User: How can a small protein hold on to the edge of a strand, where the backbone could just as well hydrogen-bond to water and the surrounding side chains are a mix of oily and charged? My target is a helix-turn-helix type 11 domain-containing protein, possibly just one domain of it, and the design is a 70-residue minibinder.

Target sequence: MFLPVNEKQFGFWKMRRTGMTNISIANLLGITRQGVSQALRAMDEKIESSLREMAQSNKIQIEKIDVEKGVLFGRSVPFQTNAYVFVSEKHGMQVWYEHDGDCGSCDEYTKCIEFIWDFASELGIKIEKTADPTKMAEELLAKIRGLSG

Starting binder: GKAFFFLFFLSPPALRRFLREEKDEEKIEERVREFEEDFQWNLRLTRHHPEFFELVQDYLEEFRRIVRGR

Computed backbone of the complex, before any changes:
Amino acid sequence: MFLPVNEKQFGFWKMRRTGMTNISIANLLGITRQGVSQALRAMDEKIESSLREMAQSNKIQIEKIDVEKGVLFGRSVPFQTNAYVFVSEKHGMQVWYEHDGDCGSCDEYTKCIEFIWDFASELGIKIEKTADPTKMAEELLAKIRGLSG
Amino acid sequence: GKAFFFLFFLSPPALRRFLREEKDEEKIEERVREFEEDFQWNLRLTRHHPEFFELVQDYLEEFRRIVRGR
Repeated sequence: MFLPVNEKQFGFWKMRRTGMTNISIANLLGITRQGVSQALRAMDEKIESSLREMAQSNKIQIEKIDVEKGVLFGRSVPFQTNAYVFVSEKHGMQVWYEHDGDCGSCDEYTKCIEFIWDFASELGIKIEKTADPTKMAEELLAKIRGLSG
Repeated sequence: GKAFFFLFFLSPPALRRFLREEKDEEKIEERVREFEEDFQWNLRLTRHHPEFFELVQDYLEEFRRIVRGR
């Protein structure tokens, strides 16, 4: 994984990413709420900068950035398709491209399932684990956007 | 129908920062090997989709150029 991180600040960010409040993080770690807030602000700047840098490098027009979840929603200019940039602790920076295809014929589908499952776990989002990476990705993206509630 | 490619990329600026800041040559070589493996997986994943396959090839070539020139 290749993030420009202070490990302590990234740890606070990961906790908040799963839904913890600054007060809960501060209590857990025995530090002040202000210290948590400052660390999160610093980490948010690094995460956003990294997401924007990846989008620029890949000619992705930015639609929305969710810094708390580490997700950028966009549109690939060269491929004219939806594209997404993800920050995964386990797997690093990833770019997901929608394309016209069929996951049922893909020999690599197992690794794709692993990526989606691990990212959902890092976000603290419950999804159904299936043999279909497209269905898993669609469920996850809908929940990130709040489309399902 | 709809499907997704899940590609591993590193922006050139981020790669250059890593190579500049990391001083442990063994860690650099290990990370470079890991990126090479990820790029090879990307090539396998995209081999039947020429536009995406070419994108991955271009990125791998730029990655290798940056690593060689450090």

Model: The binder lays its first strand along that edge, pairing backbones with target V95, Y97, H99 and G101. The following loop and three helices cover the surface nearby. The structures and effects I describe are all model predictions, untested by experiment.

User: Rate R31I, in the binder's second helix, against the starting design: helps, hurts, or neutral?

Model: Neutral, by prediction. Binder R31 hydrogen-bonds to the backbone of target M1 and rests against target F2. Isoleucine gives up the bond but keeps the F2 contact, so the bond appears dispensable. The starting design remains the running best.

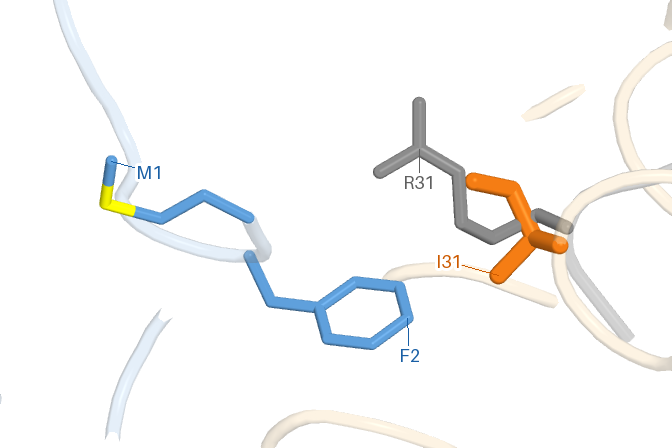
R31I beside target M1 and F2, with the old side chain gray, the new one orange and target residues blue. Dashes in these pictures mark polar contacts in a single prediction; the discussion ignores those that don't recur across predictions.

User: Summarise the binding consequence of R17V, in the binder's first helix.

Model: Reduced binding is predicted. Binder R17 forms a salt bridge with target E53, whereas the short, uncharged valine finds no lasting contact. Losing that charge pair is the likely cost, and the arginine stays.

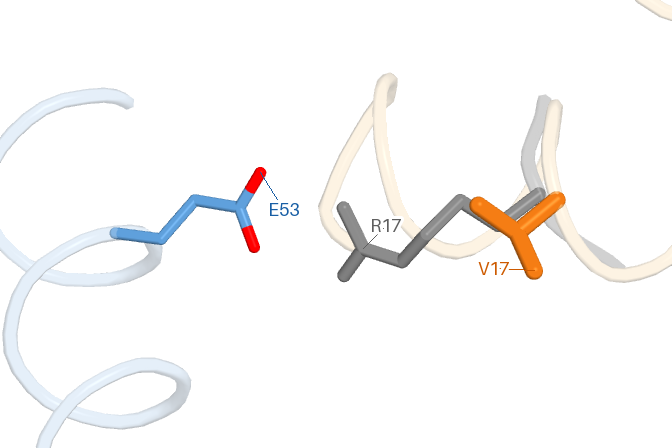
R17V shown with target E53.

User: I'm curious whether R47W, in the binder's second helix, leaves the target bound more firmly than the running best does.

Model: No, less firmly in the model. Binder R47 only grazes target D107, and tryptophan makes no stable contact, so the contacts explain little. A positive charge near that acidic residue may be useful even at a distance. Arginine is kept.

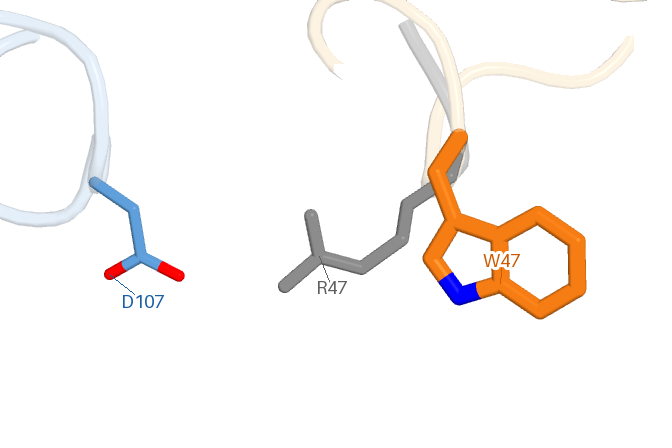
R47W shown with target D107.

User: Does S11A, in the loop after the binder's strand, help, hurt, or make no difference?

Model: It makes no real predicted difference. The serine hydrogen-bonds to target E53 and lies against it. Alanine cannot form that bond, but it still touches E53 and also meets target M54, which may compensate. The serine is retained.

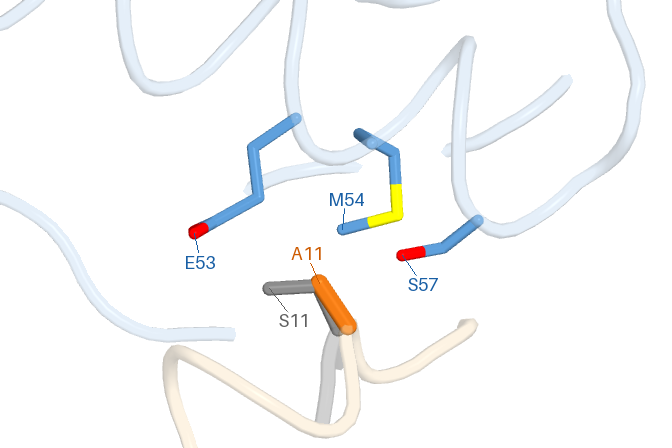
S11A near target E53, M54 and S57.

User: What does K2R, on the binder's strand, mean for binding?

Model: Binding is expected to be unaltered. The lysine lies against target E98 and forms a salt bridge with target E138. Arginine bridges to both and preserves the backbone hydrogen bond to target T134. The extra pairing may only repay the cost of drawing charged groups away from water, and the mutation is not kept.

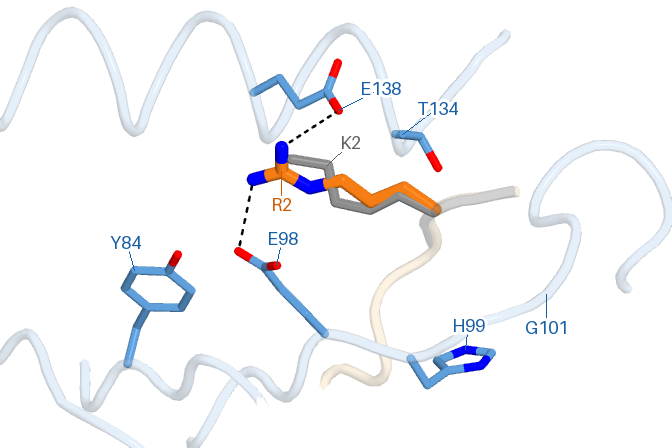
K2R among target residues including E98, T134 and E138.

User: Is the target held more firmly with L7M, at the end of the binder's strand?

Model: No, about as firmly, as modelled. Both residues pair backbones with target V95 and lean on target Y97, so one flexible nonpolar side chain seems able to replace another. Binder F6, F9 and S11 lose their packing against target F115, V95 and E53 respectively, at no evident cost. Leucine stays.

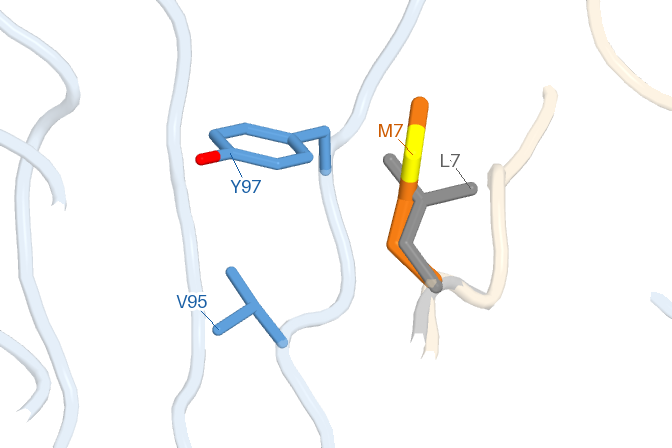
L7M beside target V95 and Y97.

User: Rate G1T, at the binder's N-terminus.

Model: Neutral in the prediction. Threonine keeps the glycine's backbone hydrogen bonds to target D100 and G101 and adds a side-chain bond to the G101 backbone. Elsewhere, binder S11 stops packing against target E53. An added bond at a chain end may be worth little, and the running best is unchanged.

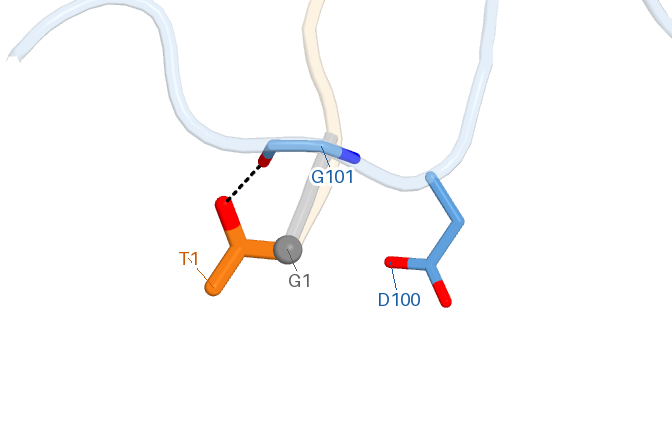
G1T beside target D100 and G101.

User: Summarise what F6I, on the binder's strand, does to binding.

Model: Greatly enhanced binding is predicted. The phenylalanine sits in a hydrophobic pocket made by target W96, C112, F115 and I116. Isoleucine touches all of these and also reaches target Q94. So small a change in contacts hardly explains so large a gain, but I infer that a compact, branched side chain fits the pocket better than a broad ring. This mutant becomes the running best.

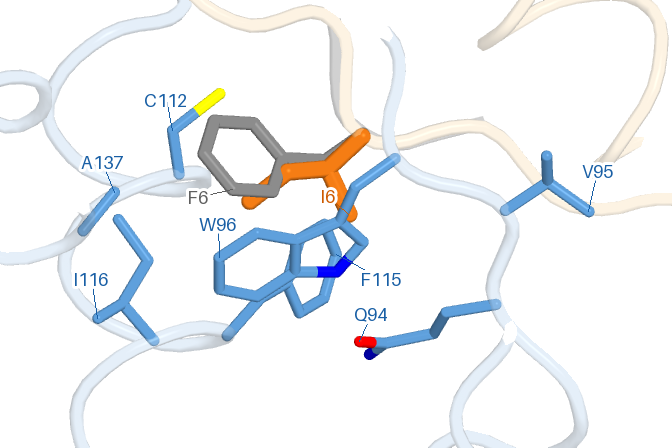
F6I among target residues including Q94, W96, C112, F115 and I116.

User: Would adding F8Y, just past the binder's strand, hold the target more firmly than the running best does?

Model: No, the computed hold is weaker. Either ring lies against target H91, Q94 and F115, but in the mutant, binder L10 and F35 both lose touch with target F2. The added hydroxyl gains no hydrogen bond to the target and may nudge the loop out of place. Phenylalanine stays.

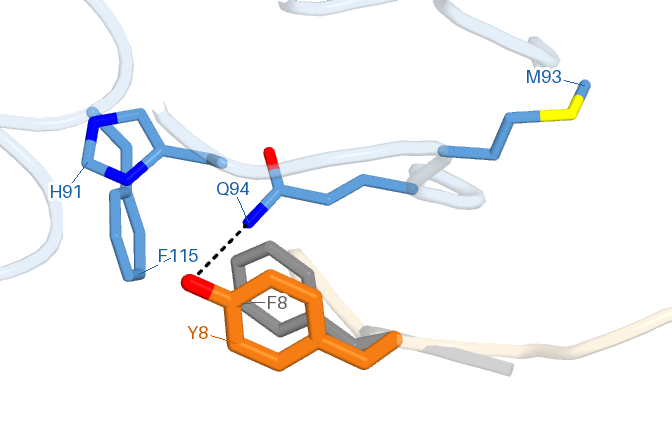
F8Y with target H91, M93, Q94 and F115.

User: And F4Y, on the binder's strand: helps, hurts, or neutral?

Model: Neutral, the model suggests. Tyrosine takes the same position as phenylalanine, against target E98, T134, A137, E138 and L141, although nearby binder K2 no longer packs against E98 and E138. This site seems to tolerate a hydroxyl without rewarding it, so the mutation is left out.

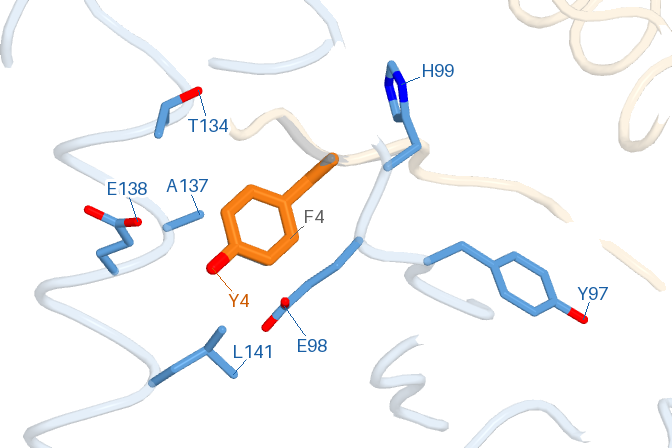
F4Y among target residues including E98, T134, A137, E138 and L141.

User: What is the binding consequence of L10V, in the loop after the binder's strand?

Model: Enhanced binding, by prediction. The leucine rests on target F2, while valine leaves F2 and only brushes target M54. Next door, binder F9 gains contact with target N58. Since valine itself touches so little, the benefit may be indirect, with a smaller residue letting the loop settle differently. L10V joins F6I in the running best.

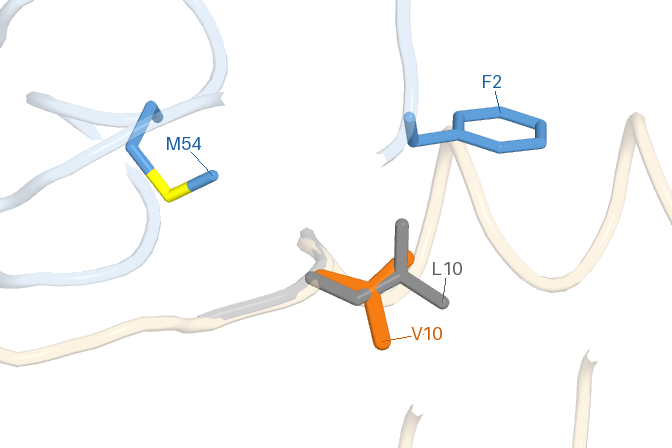
L10V shown with target F2 and M54.

User: I'd like to know whether F8N, in the same loop, tightens the hold relative to that design.

Model: No, it is predicted to be just as firm. Asparagine trades the ring's contacts with target H91, Q94 and F115 for a hydrogen bond to Q94. Binder F9 gains a backbone bond with target M93 but leaves target N58, and binder I6 loses target Q94. The new polar bonds plausibly offset the lost packing, a compensation that tyrosine lacks here. The running best keeps F8.

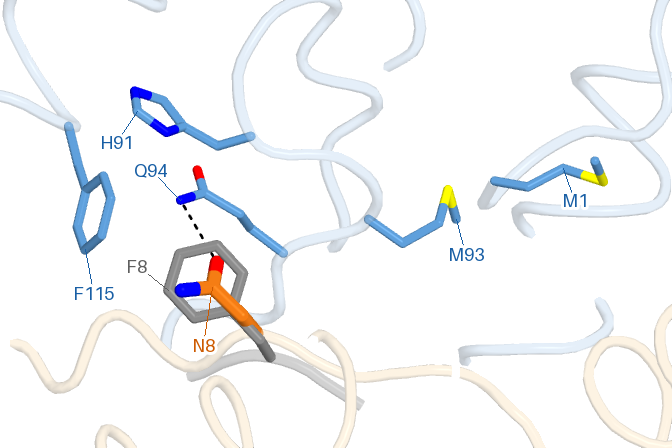
F8N with target residues including H91, M93, Q94 and F115.

User: How would you rate A3S, on the binder's strand?

Model: Neutral, as computed. Serine keeps the alanine's backbone pairing and packing with target H99, exchanges contact with target G101 and D102 for C103, and hydrogen-bonds to target T134. Meanwhile, binder G1 and K2 lose their backbone bonds to target D100 and T134 respectively. Gains and losses appear to cancel, and alanine stays.

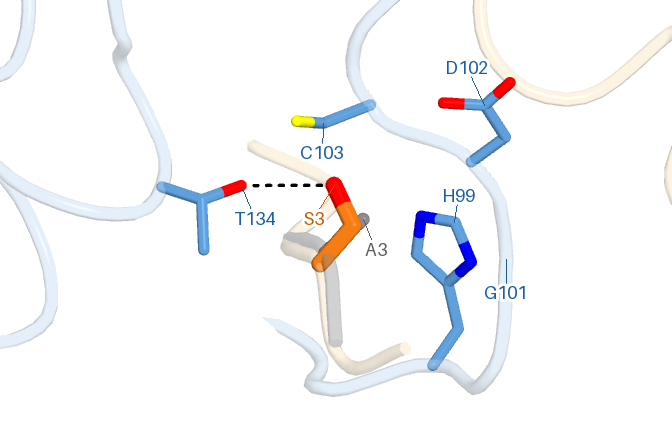
A3S with target H99, G101, D102, C103 and T134.

User: Sum up the effect of L7K, on the binder's strand.

Model: Sharply reduced binding is predicted. Lysine preserves the leucine's backbone pairing with target V95 and contact with target Y97, and even adds hydrogen bonds to target N58 and Y97. Among other shifts, binder F4 gains target Y84 and binder W41 bonds to target E108, while binder I6 loses target I116 and binder F9 loses V95. Since methionine is tolerated here, the likely problem is a partly buried charge with no acidic partner. The mutation is dropped.

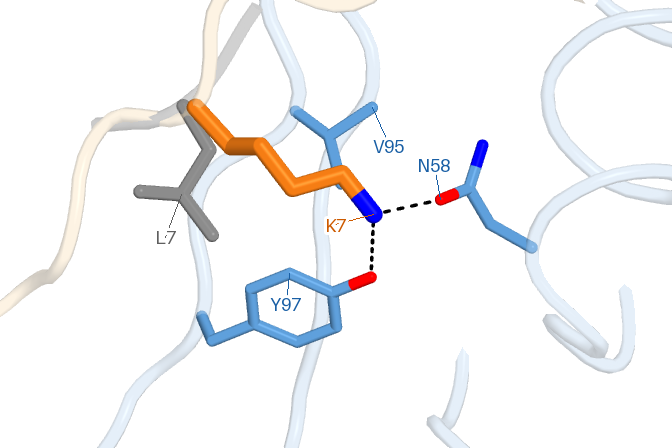
L7K beside target N58, V95 and Y97.

User: Does H49N, in the loop before the binder's third helix, leave the target more firmly bound?

Model: No, the expected grip is about the same. The histidine lies against target H99, which asparagine scarcely reaches. That contact seems to contribute little, and the running best does not change.

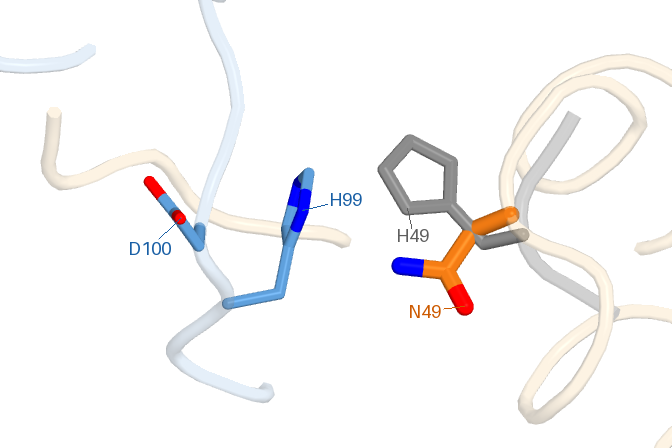
H49N near target H99 and D100.

User: Rate I6W, on the binder's strand: helps, hurts, or neutral?

Model: It is predicted to hurt badly. Tryptophan meets target W96, C112, F115 and I116 as isoleucine does, but loses target Q94 and extends to target P133 and A137. Binder A3 also leaves target D102. The double ring touches more residues yet probably overfills the pocket, so isoleucine stays.

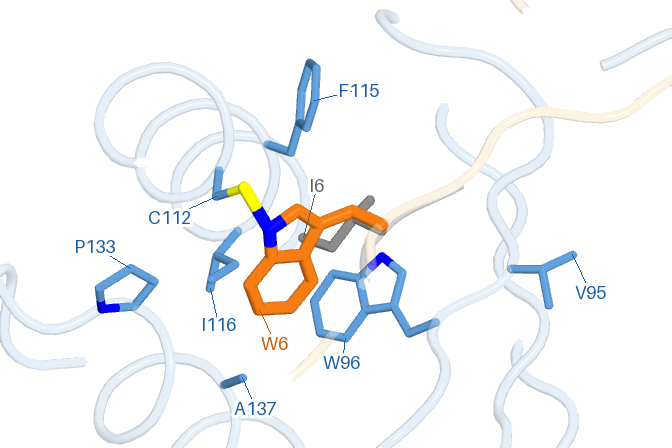
I6W among target residues including W96, C112, F115, I116, P133 and A137.

User: Summarise the binding consequence of I6Y, at the same position.

Model: Reduced binding, in the model. Tyrosine keeps target W96, C112 and I116 and hydrogen-bonds to the backbone of target P133, but gives up target Q94 and F115. Binder K2 and F4 each gain an interaction, while binder A3 and F9 each lose one. All three aromatic residues trail isoleucine here, which points to shape as the cause. Isoleucine is kept.

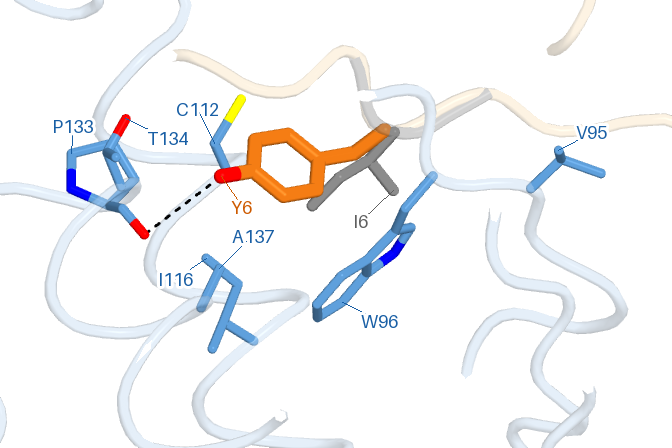
I6Y among target residues including W96, C112, I116 and P133.

User: Does E51K, in the binder's third helix, hold the target more firmly than the running best?

Model: No, just as firmly, by prediction. Glutamate and lysine both rest against target F79. Reversing the charge has little effect, which suggests that the contact relies on the carbon stretch of the side chain. Glutamate is retained.

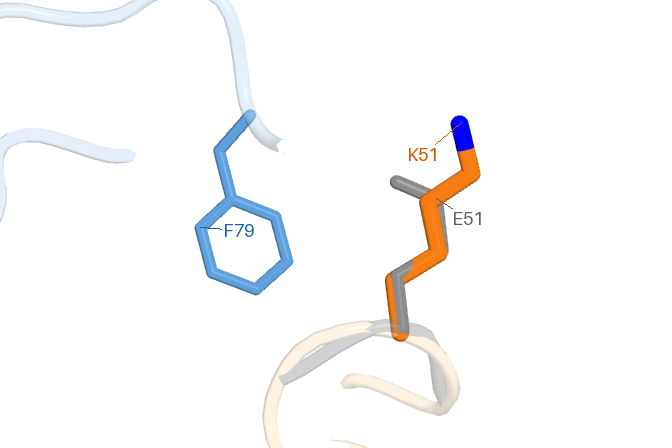
E51K beside target F79.

User: How do you rate Y59N, further along that helix?

Model: Neutral, as modelled. In the running best, the tyrosine only skims target S57 and N58, and asparagine just brushes N58, so there seems little to lose. Binder R31 gains a bond to the backbone of target M1, while binder F9 leaves target N58. Tyrosine stays.

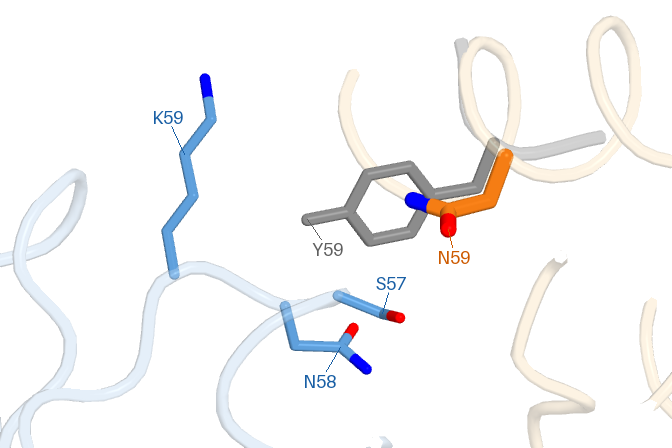
Y59N near target S57, N58 and K59.

User: Which design comes out best, and what does this target want from a binder?

Model: The best is F6I/L10V, predicted to bind far better than the starting design, with a confidently modelled interface.

Final binder: GKAFFILFFVSPPALRRFLREEKDEEKIEERVREFEEDFQWNLRLTRHHPEFFELVQDYLEEFRRIVRGR

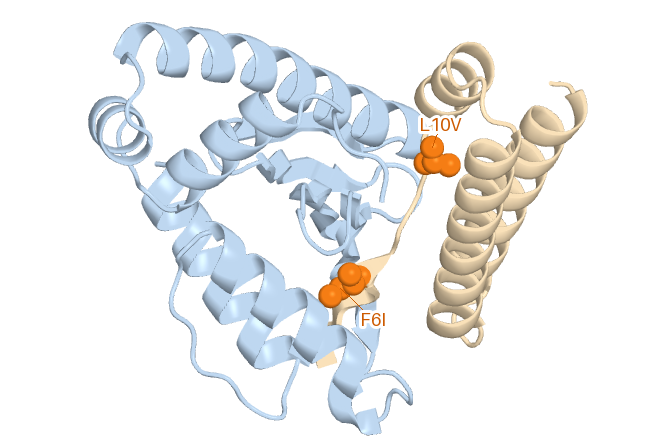
The final complex, with the target pale blue, the binder pale orange and the side chains changed by F6I/L10V as orange spheres.

The predictions favor a binder strand paired with the target's edge from V95 to G101. Binder position 6 matters most: compact isoleucine suits the pocket of target W96, C112, F115 and I116 better than any ring tried. Position 7 wants a nonpolar side chain, leucine or methionine, beside target Y97, and position 4 accepts phenylalanine or tyrosine. In the binder's loop, valine is preferred to leucine at 10, and phenylalanine or asparagine serves at 8. Binder R17 and R47 are worth keeping, and in the final model they form salt bridges with target E53 and D107. The predictions argue against aromatic residues at 6, lysine at 7, tyrosine at 8, and counting on extra hydrogen bonds alone for a gain.